# Shaping a minibinder against a Fur family regulator

The target is a Fur family transcriptional regulator from Actinomycetes, possibly a single domain of it.

Target sequence: MRMTPQRQLVLDALLELEHATPEQVCQRVQRSTPSVNITTVYRTLELLETLGIVRHTHLGHGAPNYSVHEHGHVHLVCHRCGAVIEAPCEVMAELSGTLRDRHGFALDVSHLALSGTCRNCSGAAT

Starting binder: HESREERRERVRIEFFLRMNMARHRGLPGEEAVRPFFPELTEAEFRQLEREFRAWERRERRFRRREHRRYFGGDAAR

Here is the predicted structure of the unmutated complex.
Amino acid sequence: MRMTPQRQLVLDALLELEHATPEQVCQRVQRSTPSVNITTVYRTLELLETLGIVRHTHLGHGAPNYSVHEHGHVHLVCHRCGAVIEAPCEVMAELSGTLRDRHGFALDVSHLALSGTCRNCSGAAT
Amino acid sequence: HESREERRERVRIEFFLRMNMARHRGLPGEEAVRPFFPELTEAEFRQLEREFRAWERRERRFRRREHRRYFGGDAAR
């Protein structure tokens, strides 16, 4: 496993886009470096996710969206529309404490994404 | 079990990626990166920085070559 210029180009594109599908990342990279293919993009995003540098989420209609993982946040993902809400990891503090105290389990909140229903999809007027 | 060599390579790759993230964000590389590698000695940290700078030169050269390829008119079709 080596660090290559192509892998850096993928990360740079994602940093610029903030949230992107693999196809969007590939299109951005190809604007300056057409030799980079979609397979390289997928493999690089997998590597970055394994290292904890990026995370993927669903934005509804299909392809997963990737973003750089910000330290100190958890992702709340709407399973209806795919919207991603970033919440401070402190919202997990009571749960983390309960898991530690009752089950001896150390929850790693820095690698956590939670599924639910956002206000818009749950009829926010109610 | 991850071997010592595999761990060193994984650390090196993560180090380079985090240095690039700091650069992209306009942050000082050492201050932004050091908290992620508390186990590195000063000598190891400096060695990785030297390796990163050598890699940066290769990355810039790659980008320039790709730019010339597409704006220099050398058509592969």

Every structure and every verdict on binding here comes from a computed prediction, not a measurement.

## Helices 1 and 3 at the target's N-terminus

The first candidate changes R to Y at position 58, in binder helix 3, and ranks far better than the start. The arginine sits close to target R2, whereas the tyrosine rests against target P5. Relief of repulsion between the two positive charges is a likely reason, and may matter more than the new ring. This design becomes the parent, the best so far, on which further substitutions are made.

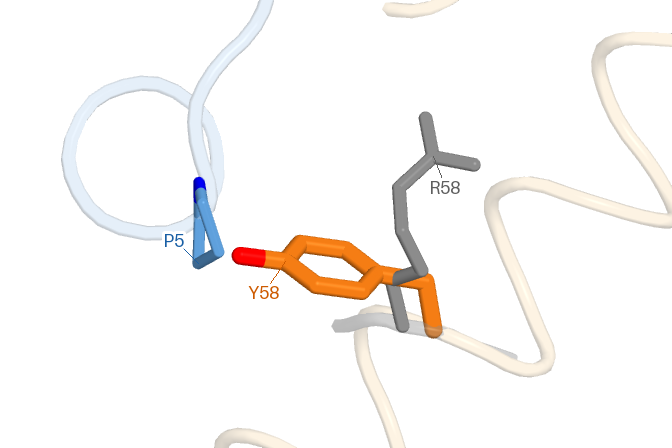
R to Y at position 58 beside target P5, with the old side chain gray, the new one orange and the target's residues blue. Each close-up shows one of several predicted models, with close polar atoms joined by dashes; some don't hold up in repeat predictions, and the text doesn't count them.

The next candidate pairs W to L at position 55 with Y to S at position 70, both in helix 3. Predicted binding is far weaker. In the parent, W55 lies across target M3, T4 and P5, and Y70 meets target P34 and S35. The variant cannot be placed reliably on the target, and this pair alone cannot show which ring is missed.

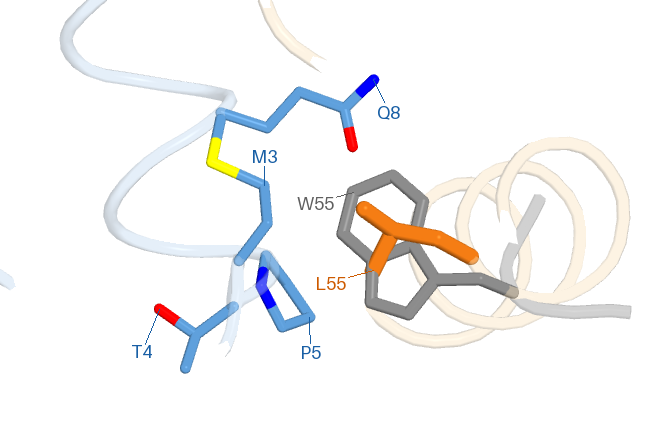
W to L at position 55, with target M3, T4, P5 and Q8.

Combining I to A at position 13, in helix 1, with F to W at position 36, in helix 2, ranks far worse than the parent. Binder I13 covers target M1, R2 and M3, while alanine only grazes the two methionines. Either ring at position 36 reaches target H71. Lost packing at position 13 is the visible change, but the bulkier tryptophan may also carry a cost.

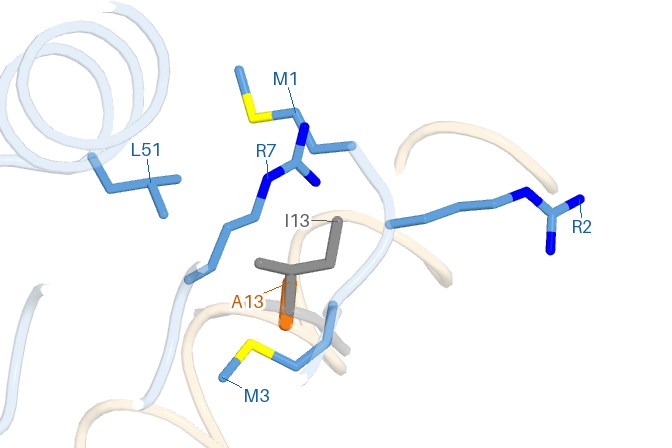
I to A at position 13, with target M1, R2, M3, R7 and L51.

With E to D at position 9, in helix 1, predicted binding is essentially unchanged. The glutamate lies against target R2, and the shorter aspartate just brushes target M1. The contact with target R2 seems to add little, and the parent stays.

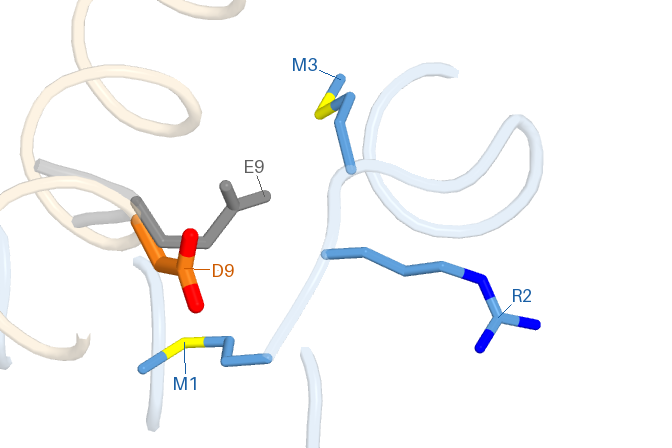
E to D at position 9, near target M1, R2 and M3.

Made alone, W to L at position 55 scores far below the parent. Leucine still touches target M3, T4 and P5 and adds Q8, but the binder shifts. Its L17 loses target M3 and L48, and its I13 loses target R2. New contacts, including a salt bridge from binder R23 to target D12, do not compensate. The broad indole ring probably helps seat the whole binder, and its replacement is enough for a large loss with position 70 untouched.

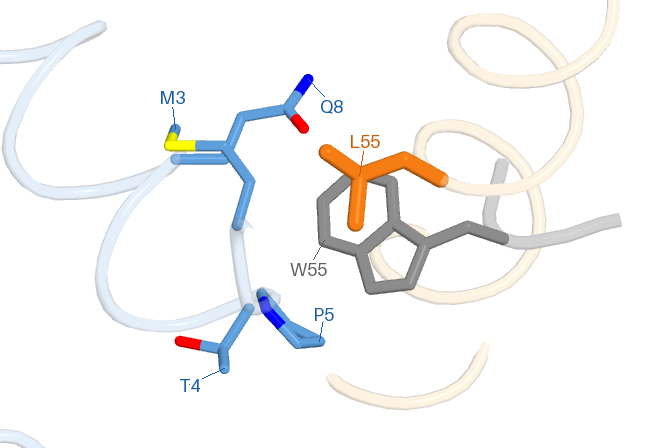
W to L at position 55 as a single substitution, with target M3, T4, P5 and Q8.

On its own, I to A at position 13 is predicted to diminish binding. Alanine keeps target M1 and M3 but loses R2, and binder F36 parts from target H71. A methyl group appears too small to fill this site. The drop is milder than when position 36 also changes, which suggests that the tryptophan there adds to the damage.

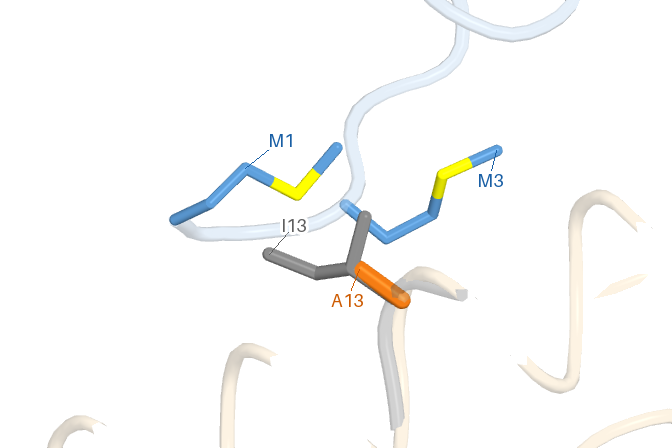
I to A at position 13 beside target M1 and M3, with the old binder laid onto the new pose.

## Helix 1 and the target's hydrophobic patch

Two substitutions in helix 1 come together, E to A at position 14 and M to A at position 21, and the candidate ranks worse. Binder E14 leans on target L51, and binder M21 on target L11 and I53. Afterwards A14 hardly reaches target I53, and A21 meets target L15 instead. Thinner coverage of this nonpolar surface is a plausible cause, though neither alanine is tested separately.

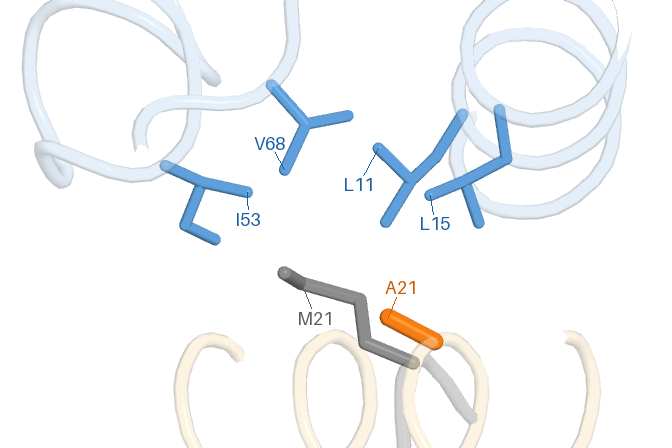
M to A at position 21, with target L11, L15, I53 and V68.

Changing R to S at position 18, also in helix 1, makes predicted binding far weaker. The arginine only skims target L51, G52 and I53, yet the serine variant has no dependable modelled position on the target. Such light contacts do not explain so large a loss.

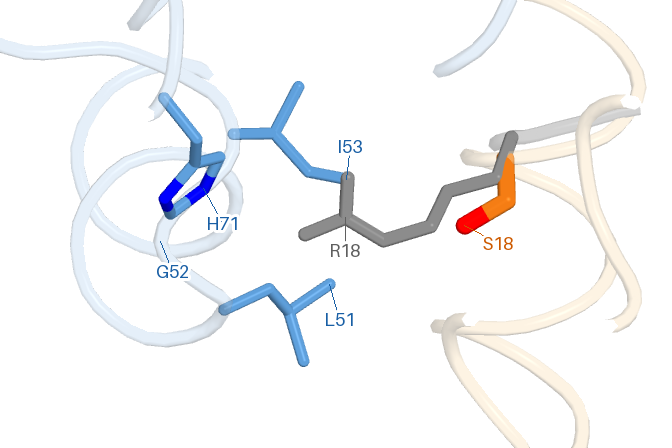
R to S at position 18 near target L51, G52, I53 and H71, with the variant laid onto the parent's pose.

## Helix 3 along target P5 and Q8

Another candidate carries W to N at position 55 and Y to W at position 70. It scores far below the parent. The new W70 retains target P34 and S35, whereas N55 makes only faint contact with target M3 and Q8. Given the leucine result, losing the large ring at position 55 is the likelier cause, although position 70 may contribute.

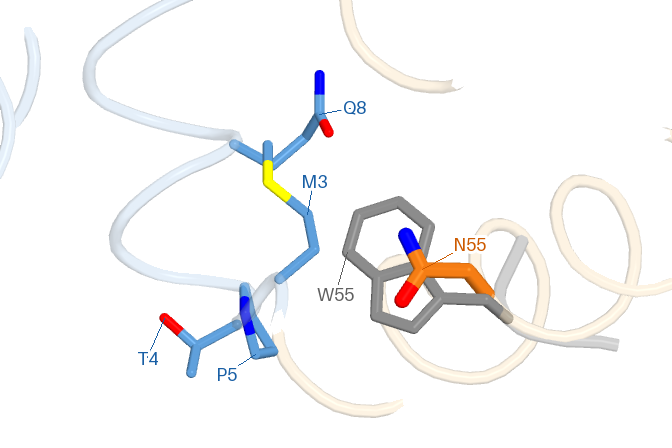
W to N at position 55, with target M3, T4, P5 and Q8.

With E to R at position 59, in helix 3, predicted binding is reduced. Both side chains lie against target Q8, and farther away binder F36 loses target H71. The local contacts offer no clear explanation, but a positive charge may be poorly suited to this arginine-rich helix.

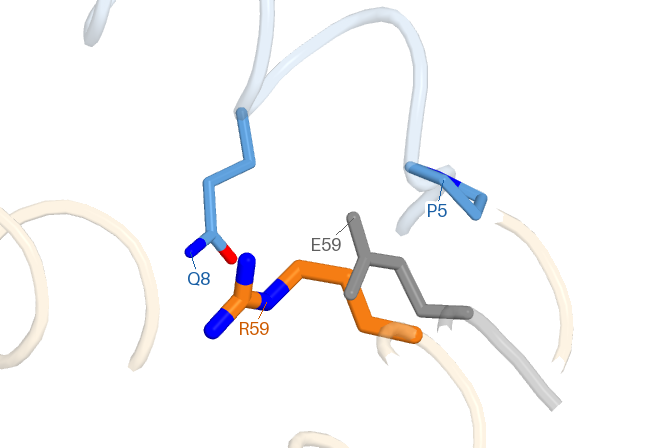
E to R at position 59, with target P5 and Q8.

At the same site, E to M at position 59 is predicted to boost binding. Methionine keeps target Q8 and also reaches P5. An uncharged, flexible chain plausibly suits the nonpolar proline ring better than glutamate or arginine does. The gain comes even though binder E66 and Y70 both lose contact with target S35. This candidate, carrying Y58 and M59, becomes the parent.

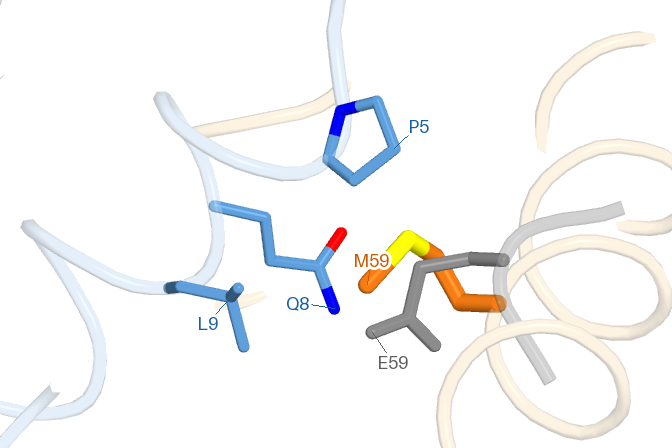
E to M at position 59, with target P5, Q8 and L9.

## The nonpolar face of helix 1

The next candidate combines I to L at position 13 with M to I at position 21, and it ranks better. Binder L13 holds target M1, R2 and M3 and extends to L51. Binder I21 keeps target L11 while exchanging I53 for L15 and V68. Nearby, binder H24 gains target E16, and binder N20 loses a hydrogen bond to target D12.

Both substitutions preserve hydrophobic character, so a closer fit in shape is the likely benefit, though neither can be credited alone. Both pass into the new parent.

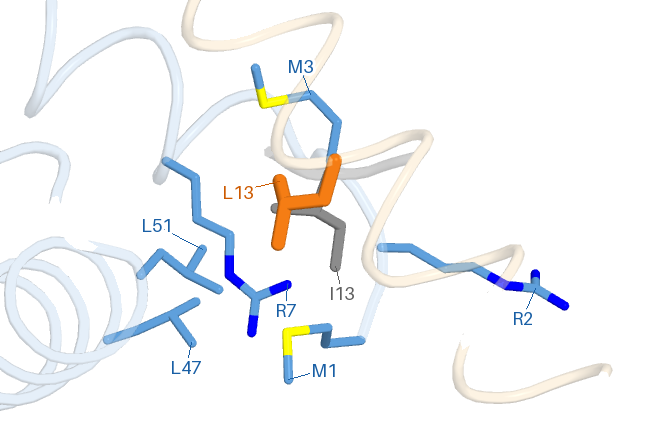
I to L at position 13, with target M1, R2, M3, R7, L47 and L51.

A change of F to S at position 16, in helix 1, scores about level with the parent and is not kept. The small, polar serine still touches target M3, as the phenylalanine does. The ring seems dispensable, perhaps because binder L13, L17 and W55 also surround that methionine.

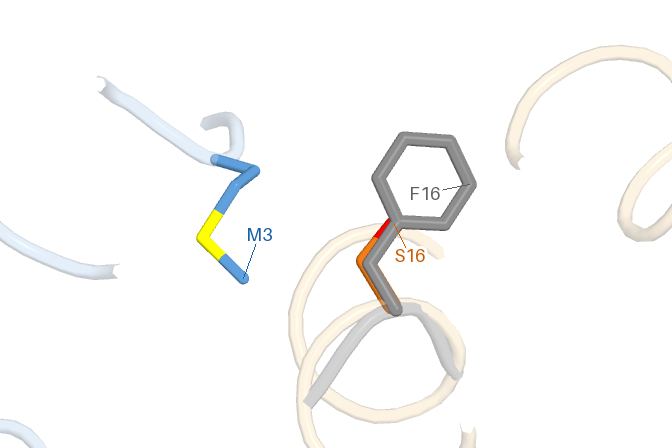
F to S at position 16, beside target M3.

## Helix 3 and the target loop around P34

Together, Y to A at position 58 and Y to Q at position 70 leave predicted binding about the same, so the parent stands. Alanine gives up target P5 and finds no stable partner. Glutamine trades contact with target P34 for a hydrogen bond to the backbone of target R31. Unless the two effects cancel, this suggests that the earlier gain at position 58 comes mainly from removing arginine.

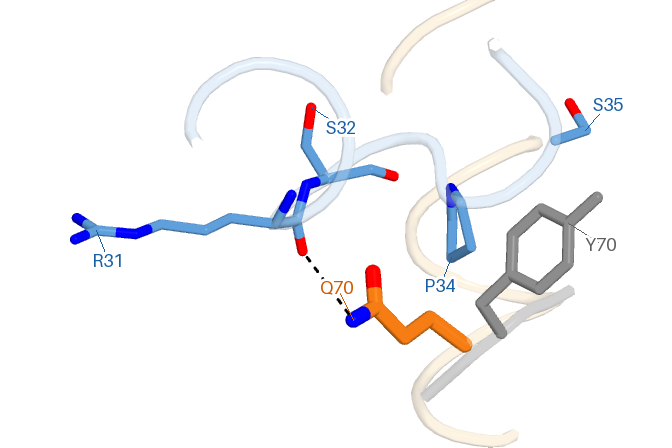
Y to Q at position 70, with target R31, S32, P34 and S35.

Reversing a charge in helix 3, E to R at position 66, ranks alongside the parent. The glutamate rests on target T33, while arginine only brushes T33 and S35. These target residues are uncharged, which may explain the indifference. The parent keeps E66.

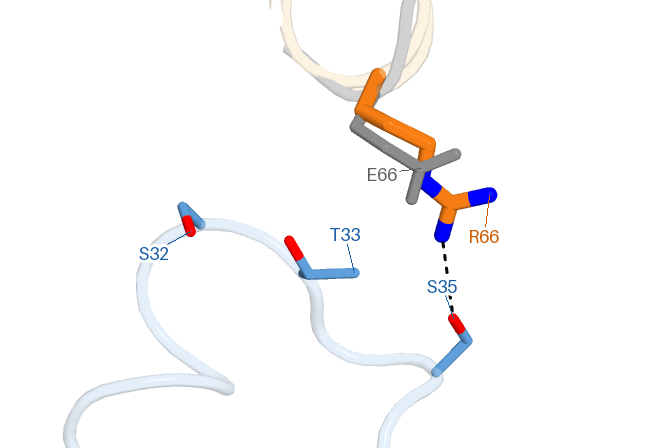
E to R at position 66, with target S32, T33 and S35.

## The rim and core of the interface

In helix 1, E to I at position 9 joins E to I at position 14, and predicted binding is little changed. Position 9 swaps a hydrogen bond with the backbone of target M1 for contact with target R2. Position 14 stays on target L51, which binder R10 now leaves. Extra hydrophobicity here brings no evident net benefit, and neither substitution is carried forward.

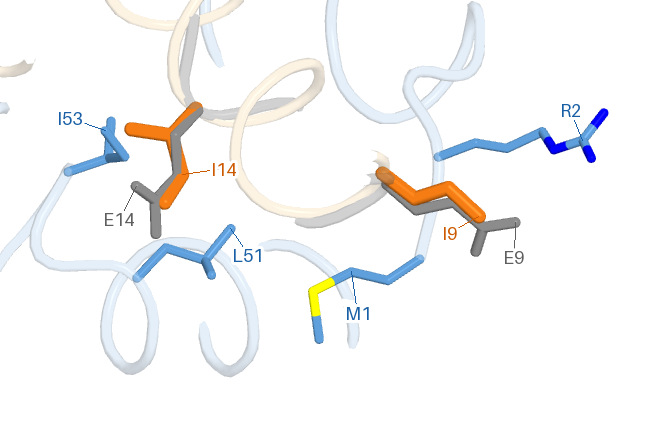
E to I at positions 9 and 14, with target M1, R2, L51 and I53.

Near the end of helix 3, Y to T at position 70 scores on a par with the parent, which is retained. Threonine maintains contact with target P34 and forms a hydrogen bond to the backbone of target S32. This single substitution indicates that the loop does not need an aromatic partner at this position.

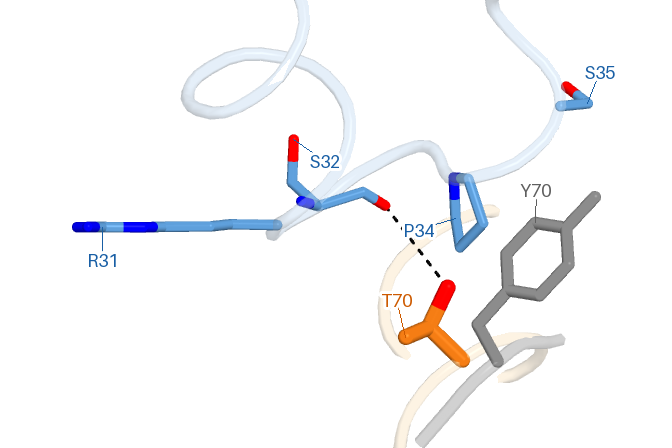
Y to T at position 70, with target R31, S32, P34 and S35.

A candidate with L to F at position 13 and L to V at position 17, one turn apart in helix 1, ranks about the same. The larger F13 adds target L47 and L48, while the smaller V17 releases target M3 but keeps L11, L48 and I53. Growth at one site may offset shrinkage at the other. The parent is not replaced.

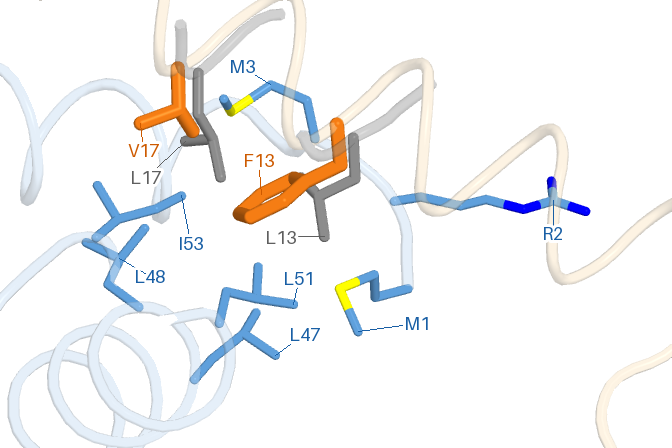
L to F at position 13 and L to V at position 17, with target M1, R2, M3, L47, L48, L51 and I53.

## The whole interface

The best design carries R to Y at position 58, E to M at position 59, I to L at position 13 and M to I at position 21. It ranks far better than the start, and its interface is predicted with confidence.

Final binder: HESREERRERVRLEFFLRMNIARHRGLPGEEAVRPFFPELTEAEFRQLEREFRAWERYMRRFRRREHRRYFGGDAAR

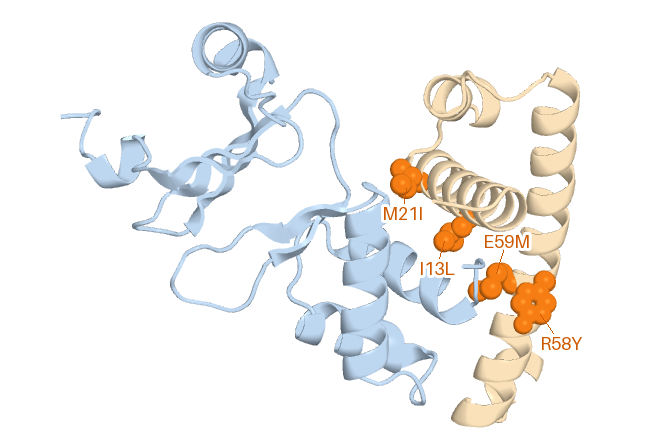
The final complex, with the target pale blue, the binder pale orange and the side chains that differ from the start as orange spheres.

The predictions favor a hydrophobic face on helix 1, where binder positions 13, 17 and 21 cover target M1, M3, L11, L15, L48, L51, I53 and V68. Leucine at 13 with isoleucine at 21 does well, and some bulk can be traded between 13 and 17. Alanine is disfavored at 13, as is the alanine pair at 14 and 21. Binder R18 is worth keeping, and in the final model it forms a hydrogen bond to the backbone of target G52.

On helix 3, the predictions favor tryptophan at 55 over target M3, T4 and P5, methionine at 59, and an uncharged residue at 58. They argue against shrinking position 55 and against arginine at 58 or 59. The modelled salt bridges from binder R25 and R63 to target E70 and D12, respectively, remain untested. Binder positions 9, 16, 66 and 70 appear more tolerant, so predicted binding is best served by preserving W55 and R18, filling the nonpolar patch, and keeping position 58 free of positive charge near target R2.